# Fitting a nanobody to a bacterial nucleotidyltransferase domain

A lone histidine stands out in this site on a bacterial nucleotidyltransferase domain-containing protein, among many leucines, isoleucines and valines and a few charged residues. Our binder is a nanobody of 124 residues. However plausible they look, all structures and binding effects here are computed, not measured.

The target: MYGKKIRRVILYGSHVRGEATRDSDVDILVLVDESLNPVEVRRSLSDLLFDILLEEGKLISVITLPEHFFENHNYPFMLNVKKEGVRV

The starting nanobody: QVQLQESGGGLEQAGDSLRLSCAASGLTLRTRGVGWFRQAPGKEREFVAYIFPIFDSTYYTNSVKGRFTISRDNAKNTVYLQMNSLKPEDTAVYYCARDRFLSNYDDEEEYNYWGQGTQVTVSS

Predicted starting complex, target first:
């Protein structure tokens, strides 16, 4: 639906650090083109994320941000993802 | 019965193209990452390509970037590996696997269901 306007999908948190347990959430950051509304992009995943929870028992936490905002800000969250995040 | 089944392997010449299929039964591929691995004779199994369920994000090992394309058909519960510009070093048994969690790495230990493999042989 969004094509190449989905710029990056990044895994971070305990799964990247090798600290995950079977009950650990999966933390995903989606970076989107500036022309997209991050709220609408996040909402487009709701059915898929619900199905993953029902079928696999895995809660996936997804944050969506404009790529420019992520690159140009260094709040603690952005610094942690830039340091340890792995593009998927 | 949970099964992944690879197909489409064969004997090709360098420069040819081949498409592999990984069909699932008894499990769905839509909600999980799916990877392709390959094992050449006398070598360790190595990562080739990966497709992630969120926006079908893809990742490739460097030696196949630009030549191979992974894709998914959820209606057929099947993942494909399109292999273009084949080289003799692509000769291997190719395996598909579904990840245990949302795997983002070429780590085969993150996969809990594996196919039986399909042989690809590329002659010069």
């Amino acid at each position: 639906m969004y094509g190449k306007k989905i710029r990056r999908v990044i895994l971070y948190g305990s799964h990247v650090r090798g600290e995950a347990t079977r009950d650990s959430d999966v933390d995903i950051l989606v970076l989107v083109d500036e022309s997209l509304n991050p709220v609408e992009v996040r909402r487009s995943l709701s059915d898929l994320l619900f199905d993953i929870l029902l079928e696999e028992g895995k809660l996936i936490s997804v944050i969506t941000l404009p790529e420019h905002f992520f690159e140009n800000h260094n709040y603690p969250f952005m610094l942690n993802v830039k340091k340890e995040g792995v593009r998927v | 019965q949970v099964q992944l089944q690879e197909s489409g392997g064969g004997l090709e010449q360098a420069g040819d193209s081949l498409r592999l299929s990984c069909a699932a039964s008894g499990l769905t591929l839509r909600t999980r990452g799916v990877g392709w691995f390959r094992q050449a004779p006398g070598k360790e199994r190595e990562f080739v390509a990966y497709i992630f369920p969120i926006f079908d994000s893809t990742y490739y090992t460097n030696s196949v970037k630009g030549r191979f394309t992974i894709s998914r058909d959820n209606a057929k519960n099947t993942v494909y590996l399109q292999m273009n510009s084949l080289k003799p070093e692509d000769t291997a048994v190719y395996y598909c696997a579904r990840d245990r969690f949302l795997s983002n790495y070429d780590d085969e230990e993150e996969y809990n269901y594996w196919g039986q493999g399909t042989q690809v042989t590329v002659s010069s």

Numbering runs sequentially along each chain and follows no antibody scheme. Each mutant is made from the running best, initially the starting nanobody, and compared with it.

## CDR2 and CDR3 across the site

Can you say what F52Y does to the interaction with the target?

Result: It is predicted to loosen it greatly. In CDR2, F52 rests against the target's V9, I28 and V88, whereas the mutant cannot be placed reliably. Tyrosine brings a hydroxyl into nonpolar company, which may be hard to accommodate with the surrounding loops as they stand.

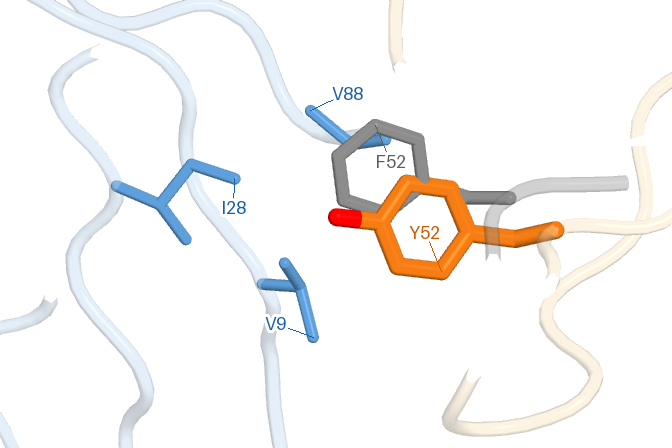
F52Y beside target V9, I28 and V88, with the old side chain gray, the new one orange and the target's residues blue. Only one of the repeated predictions is pictured each time, with dashes for its possible hydrogen bonds; some don't hold up in repeat predictions, and the text doesn't count them.

Would P53S/F101V likely compromise the binder's hold on the target?

Result: Yes, severely, by prediction. P53 in CDR2 only grazes target L48, and F101 in CDR3 lies against target K58. The mutant has no dependable binding position. Serine may relax a loop that proline keeps stiff, and valine branches close to the backbone, but we cannot separate their effects.

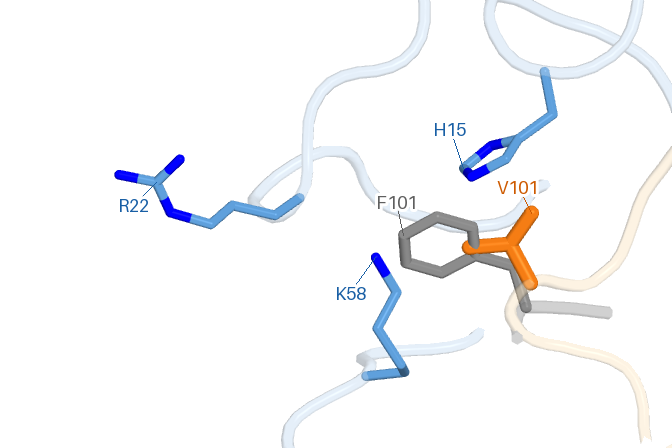
F101V laid onto the earlier design's pose, near target H15, R22 and K58.

## CDR1 and the acidic helix

Is the R32Q mutant a stronger binder than the running best?

Result: Yes, it is predicted to be stronger. R32 in CDR1 leans on target E56 and forms a salt bridge with it; glutamine makes a hydrogen bond there instead. Elsewhere, the binder's R30 gains target L48, its I54 loses target I28, and its R100 approaches the like-charged target R22.

These contacts do not obviously add up to a gain. Perhaps the smaller, neutral side chain lets the loop settle more comfortably while still satisfying the glutamate. R32Q is carried forward.

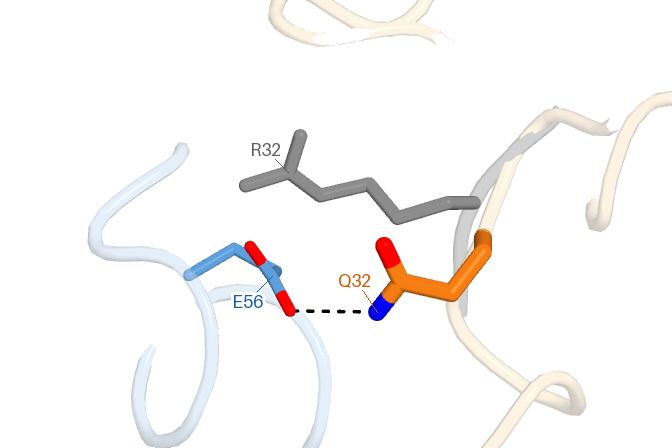
R32Q beside target E56.

## The hydrophobic patch and its CDR3 flank

What does I54L/F101G do to binding?

Result: It sharply weakens predicted binding. In the running best, the binder's I54 meets target L45, and F101 now rests on target R22. No convincing complex emerges for the mutant. Leucine keeps the volume of isoleucine but moves its branch, while glycine removes a ring and frees the backbone. Either could be responsible.

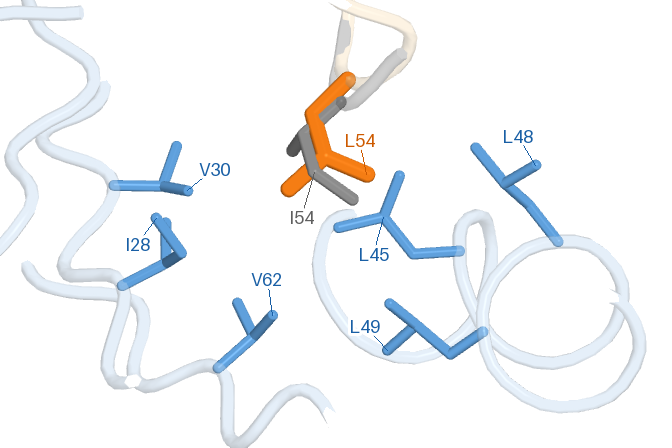
I54L among target I28, V30, L45, L48, L49 and V62.

Can you say how F55Y/S103Q affects the interaction?

Result: The modelled interaction becomes much looser. The binder's F55 nestles among target Y2, I6, V30, V41 and L45, while S103 just brushes target L11 and H15. The mutant's placement is uncertain. A hydroxyl buried in such a greasy pocket would give up water for little in return, though the longer glutamine may also interfere.

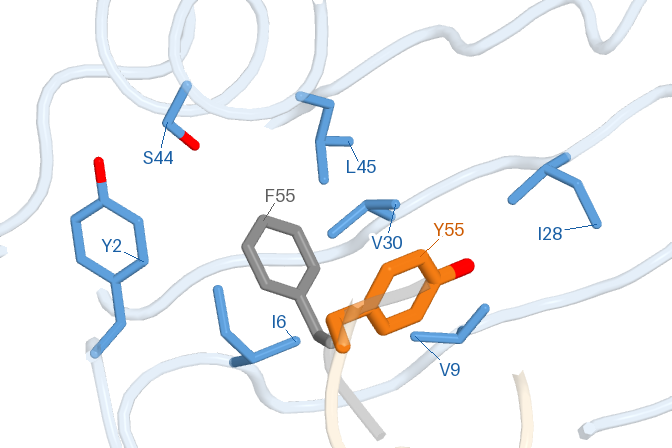
F55Y laid onto the earlier design's pose, with target residues including Y2, I6, V30 and L45.

Would F55Y/L102N likely compromise the hold?

Result: Yes, a large loss is expected, and the mutant finds no clear seat on the target. The same tyrosine now comes with a change to the binder's L102, which lightly touches target V26 and I60. Both mutations offer polar groups to nonpolar surfaces, so each is a plausible cause.

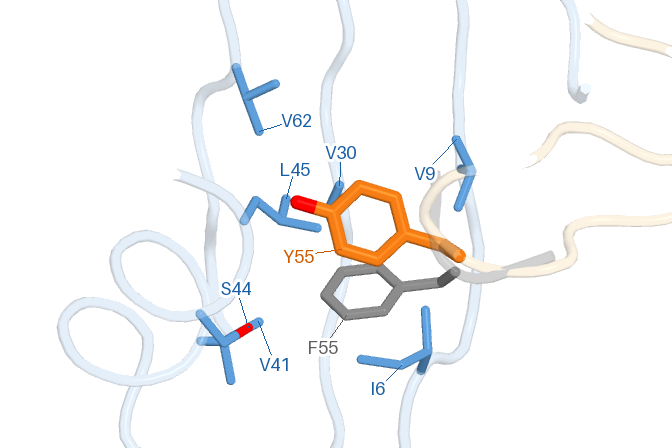
F55Y superposed on the earlier design's pose, near target I6, V30, V41 and L45.

Does the S103A mutant bind more strongly than the running best?

Result: No, it is predicted to be about equivalent. Serine skims target L11 and H15; alanine sits against H15, and the binder's R100 is no longer close to target R22. The serine hydroxyl seems to contribute little in this setting. The running best keeps S103.

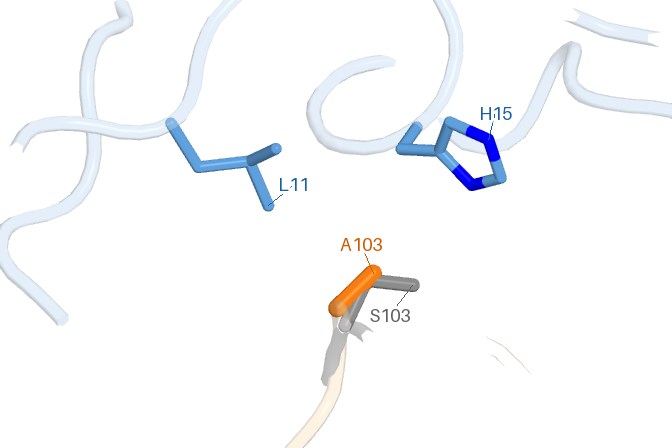
S103A beside target L11 and H15.

What does I54V/F55Y do to binding?

Result: Computed binding is far weaker, with no trustworthy arrangement of the two proteins. Valine trims the binder side chain that touches target L45, while tyrosine again adds a hydroxyl at the neighbouring pocket. If the smaller residue frees any room for the larger, it is apparently not enough.

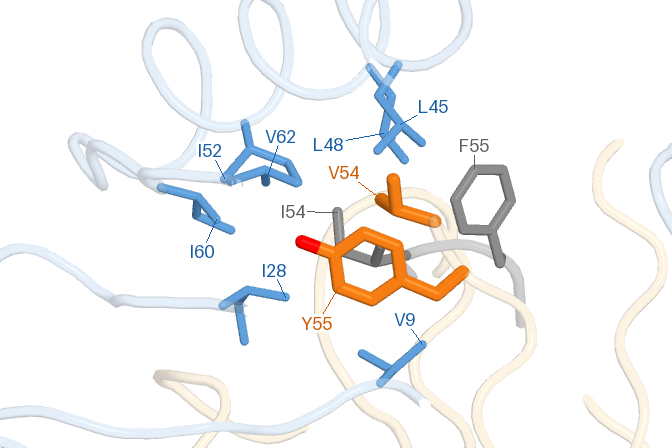
I54V/F55Y laid onto the earlier design's pose, near target I28, L45, L48 and V62.

Can you say what F55Y/L102F does to the interaction?

Result: It loosens the predicted interaction drastically, leaving the mutant without a reliable fit. This time binder position 102, at the fringe of target V26 and I60, stays hydrophobic. F55Y has now fared badly with four different partners. That casts suspicion on its hydroxyl, although none of these mutants tests it alone.

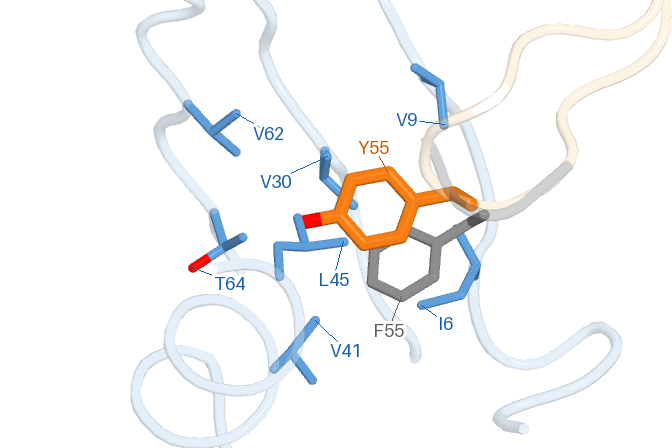
F55Y superposed on the earlier design's pose, near target I6, V30, V41, L45 and T64.

## Between the helix and the target's C-terminus

Would T31R likely compromise the binder's hold?

Result: Yes, the predicted hold is far weaker. T31 in CDR1 fits against target D51 and I52 and hydrogen-bonds to target E55. Arginine looks attractive beside two acids, yet the mutant cannot be positioned with confidence. This spot probably needs a compact side chain more than a complementary charge.

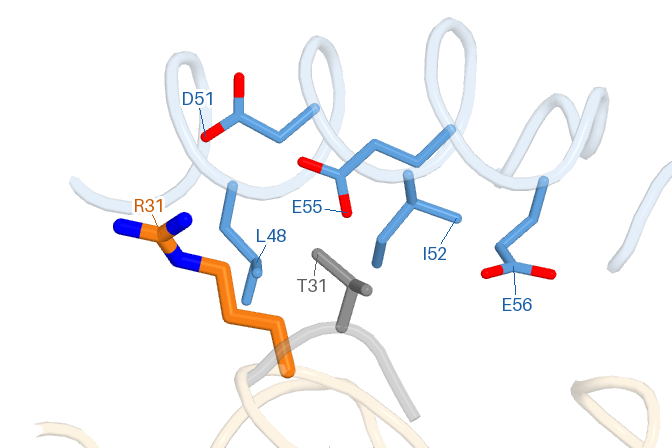
T31R laid onto the earlier design's pose, beside target L48, D51, I52, E55 and E56.

Is the F52Y/F101A mutant a stronger binder than the running best?

Result: Yes, modelled binding is stronger. The binder's Y52 keeps target I28 and V88 but lets go of V9. A101 gives up target R22 and only grazes V26 and K58. Around them, the binder gains hydrogen bonds from S57 to the backbone of target V88 and from S103 to target H15, and its Y105 meets target V86.

Recall that F52Y alone does badly in the starting nanobody. Here it has both Q32 and A101 for company, so its effect appears to depend on context. Removing the ring at 101 may let the loops shift enough to house the hydroxyl. Both mutations are carried forward.

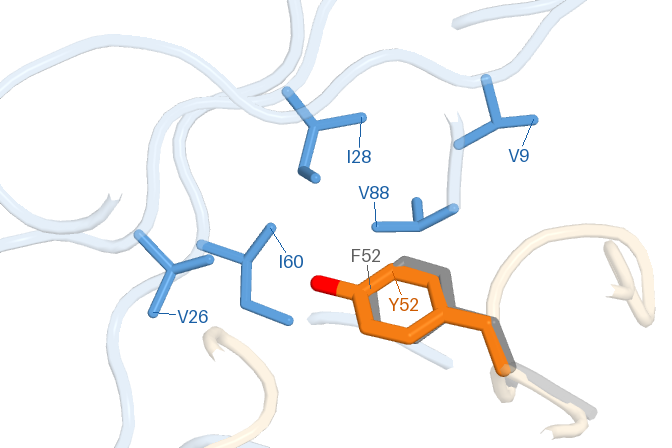
F52Y among target V9, V26, I28, I60 and V88.

What does P53I do to binding?

Result: It is predicted to weaken binding greatly. The binder's P53 now lies against target I52, and the mutant yields no credible complex. Since isoleucine is amply hydrophobic, the likelier loss is proline's compact shape or its restraint on the CDR2 backbone.

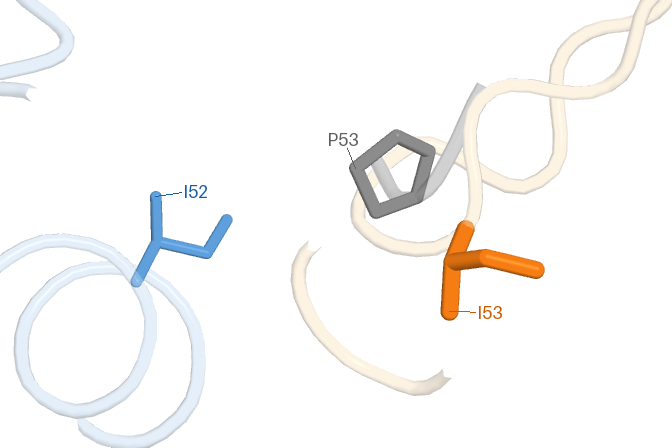
P53I laid onto the earlier design's pose, beside target I52.

Can you say how T31Q/S57F affects the interaction?

Result: The computed interaction is much looser, and its geometry is uncertain. The binder's T31 hydrogen-bonds to target E55, while S57 touches target V9 and bonds to the backbone of V88. Two small hydroxyl-bearing residues give way to larger ones, and crowding at either could explain the loss.

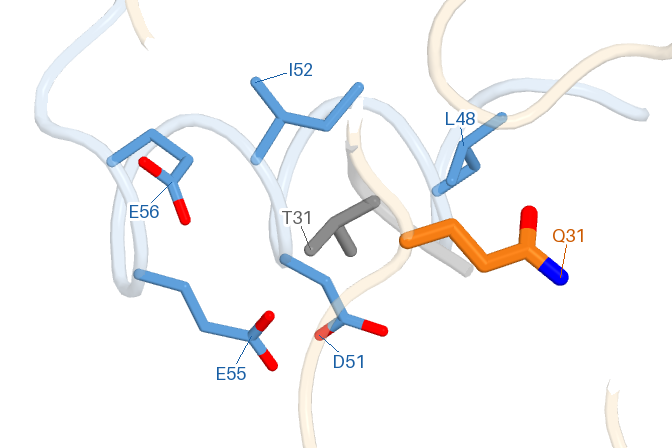
T31Q superposed on the earlier design's pose, near target D51, I52 and E55.

## CDR3 and the target's strands

Would L102Y/S103H likely compromise the hold?

Result: Unlikely; the hold is predicted to tighten. Where the binder's L102 rests only on target K58, tyrosine reaches I52, K58 and I60. H103 preserves serine's contacts with target L11 and H15, including the hydrogen bond to H15. The binder's T31 gains target L48, although S57 loses its bond to target V88 and Y105 leaves target V86.

A broad ring suits two isoleucines and the carbon stem of a lysine, and histidine can both pack and hydrogen-bond. Either may supply the gain, and both are carried forward.

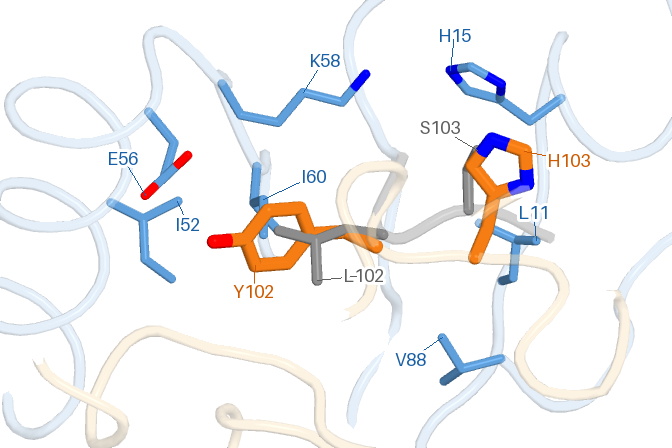
L102Y/S103H with target residues including L11, H15, I52, K58 and I60.

## The hydrophobic centre and its rim

Is the Y52F/I54F mutant a stronger binder than the running best?

Result: No, it is predicted to be far weaker. Binder position 52 keeps target V9, I28 and V88. At 54, phenylalanine retains target L45 and L49 and adds I28, L48, I52 and I60. New hydrogen bonds join the binder's T31 to target E56 and, through backbone, its R100 to target K58. Meanwhile the binder's T31, S57 and Y102 lose target L48, V9 and I52, respectively.

The contacts do not explain so large a drop. Strain from the bulkier residue or loss of the tyrosine hydroxyl might, and a longer tally of contacts is no guarantee of a better design.

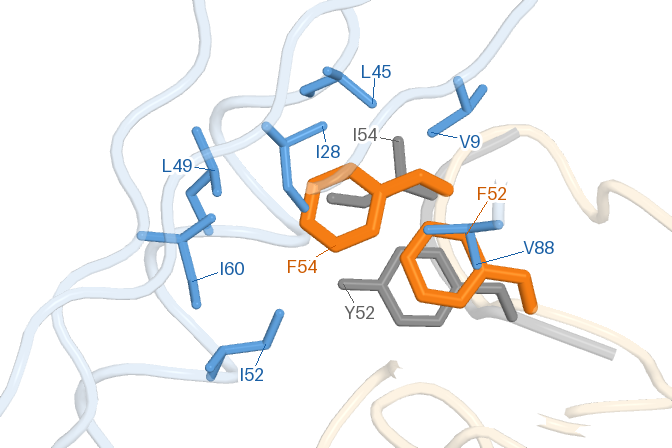
Y52F/I54F among target V9, I28, L45, L49, I52, I60 and V88.

What does Y105P do to binding?

Result: It severely weakens predicted binding. Y105 in CDR3 lies against V88, the target's last residue, and the mutant has no well-defined position. Proline removes the aromatic surface and restricts the backbone, so it may disturb the whole loop.

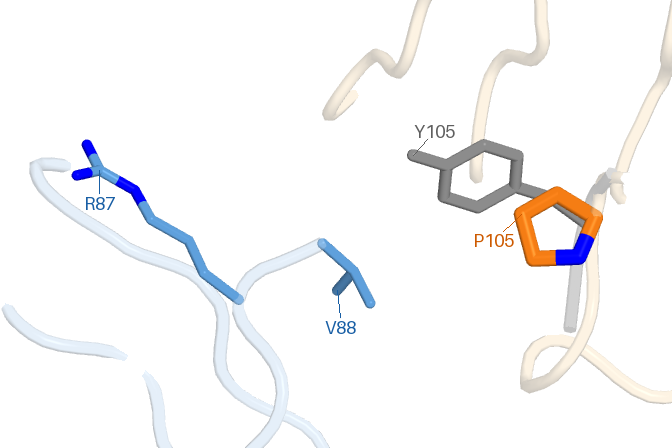
Y105P beside target R87 and V88.

Can you say what R30E/F55T does to the interaction?

Result: It is expected to loosen it greatly, and no reliable complex is found. The binder's R30 forms a salt bridge with target D51, which glutamate would tend to repel. Threonine at 55 would leave much of the pocket around target V30, V41 and L45 empty. Either mutation could be costly.

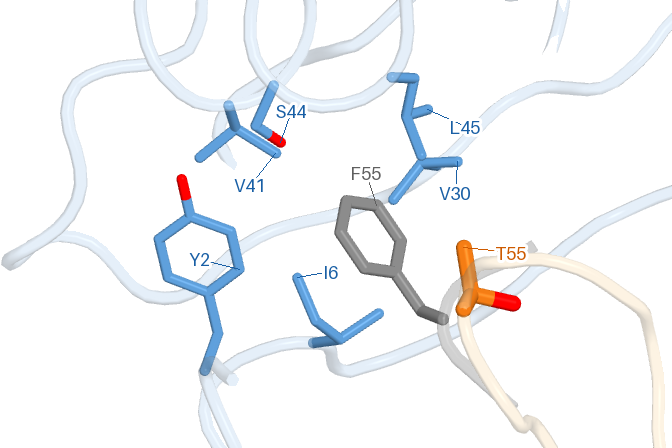
F55T laid onto the earlier design's pose, near target Y2, I6, V30, V41 and L45.

Would P53M/F55L likely compromise the hold?

Result: Yes, the modelled hold is much poorer, with the mutant's placement in doubt. In the running best, P53 touches target L48 and F55 fills its usual pocket. Both replacements are nonpolar, but methionine lacks proline's rigidity and leucine lacks the flat ring. Shape seems to matter at one or both positions.

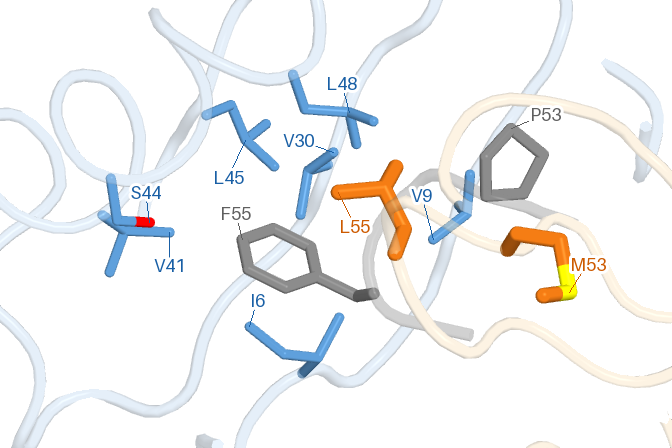
P53M/F55L superposed on the earlier design's pose, near target I6, V30, V41, L45 and L48.

## The whole interface

The overall best design carries R32Q/F52Y/F101A/L102Y/S103H. It is predicted to bind far better than the starting nanobody, and its interface is modelled with confidence.

Its sequence: QVQLQESGGGLEQAGDSLRLSCAASGLTLRTQGVGWFRQAPGKEREFVAYIYPIFDSTYYTNSVKGRFTISRDNAKNTVYLQMNSLKPEDTAVYYCARDRAYHNYDDEEEYNYWGQGTQVTVSS

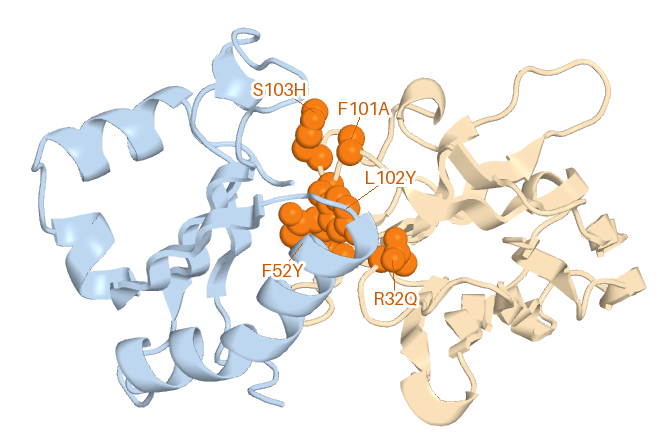
The whole final complex, with the target pale blue, the binder pale orange and the side chains that differ from the start as orange spheres.

So what does this target want? The predictions favor a closely fitted, largely hydrophobic CDR2. Phenylalanine at 55 occupies the pocket of target Y2, I6, V30, V41 and L45. Isoleucine at 54 and proline at 53 meet the target's helical leucines, and an aromatic ring at 52 covers target V9, I28 and V88. Tyrosine serves there when accompanied by Q32 and A101.

Along the acidic helix, they favor specific polar pairings: the binder's R30 with target D51, a compact T31 with target E55, and a neutral Q32 with target E56, whose salt bridge comes from the binder's R98. In CDR3 they favor Y102 together with H103, the first spanning target I52, K58 and I60 and the second bonding to target H15. The binder's Y59 and Y105 cover the target's C-terminus.

They argue against replacing P53, or putting arginine at 31 or proline at 105. Every mutant that alters I54 or F55 also fares far worse, though always with a second mutation present. On this surface, matching shape appears to count for more than adding charge or hydrophobic bulk.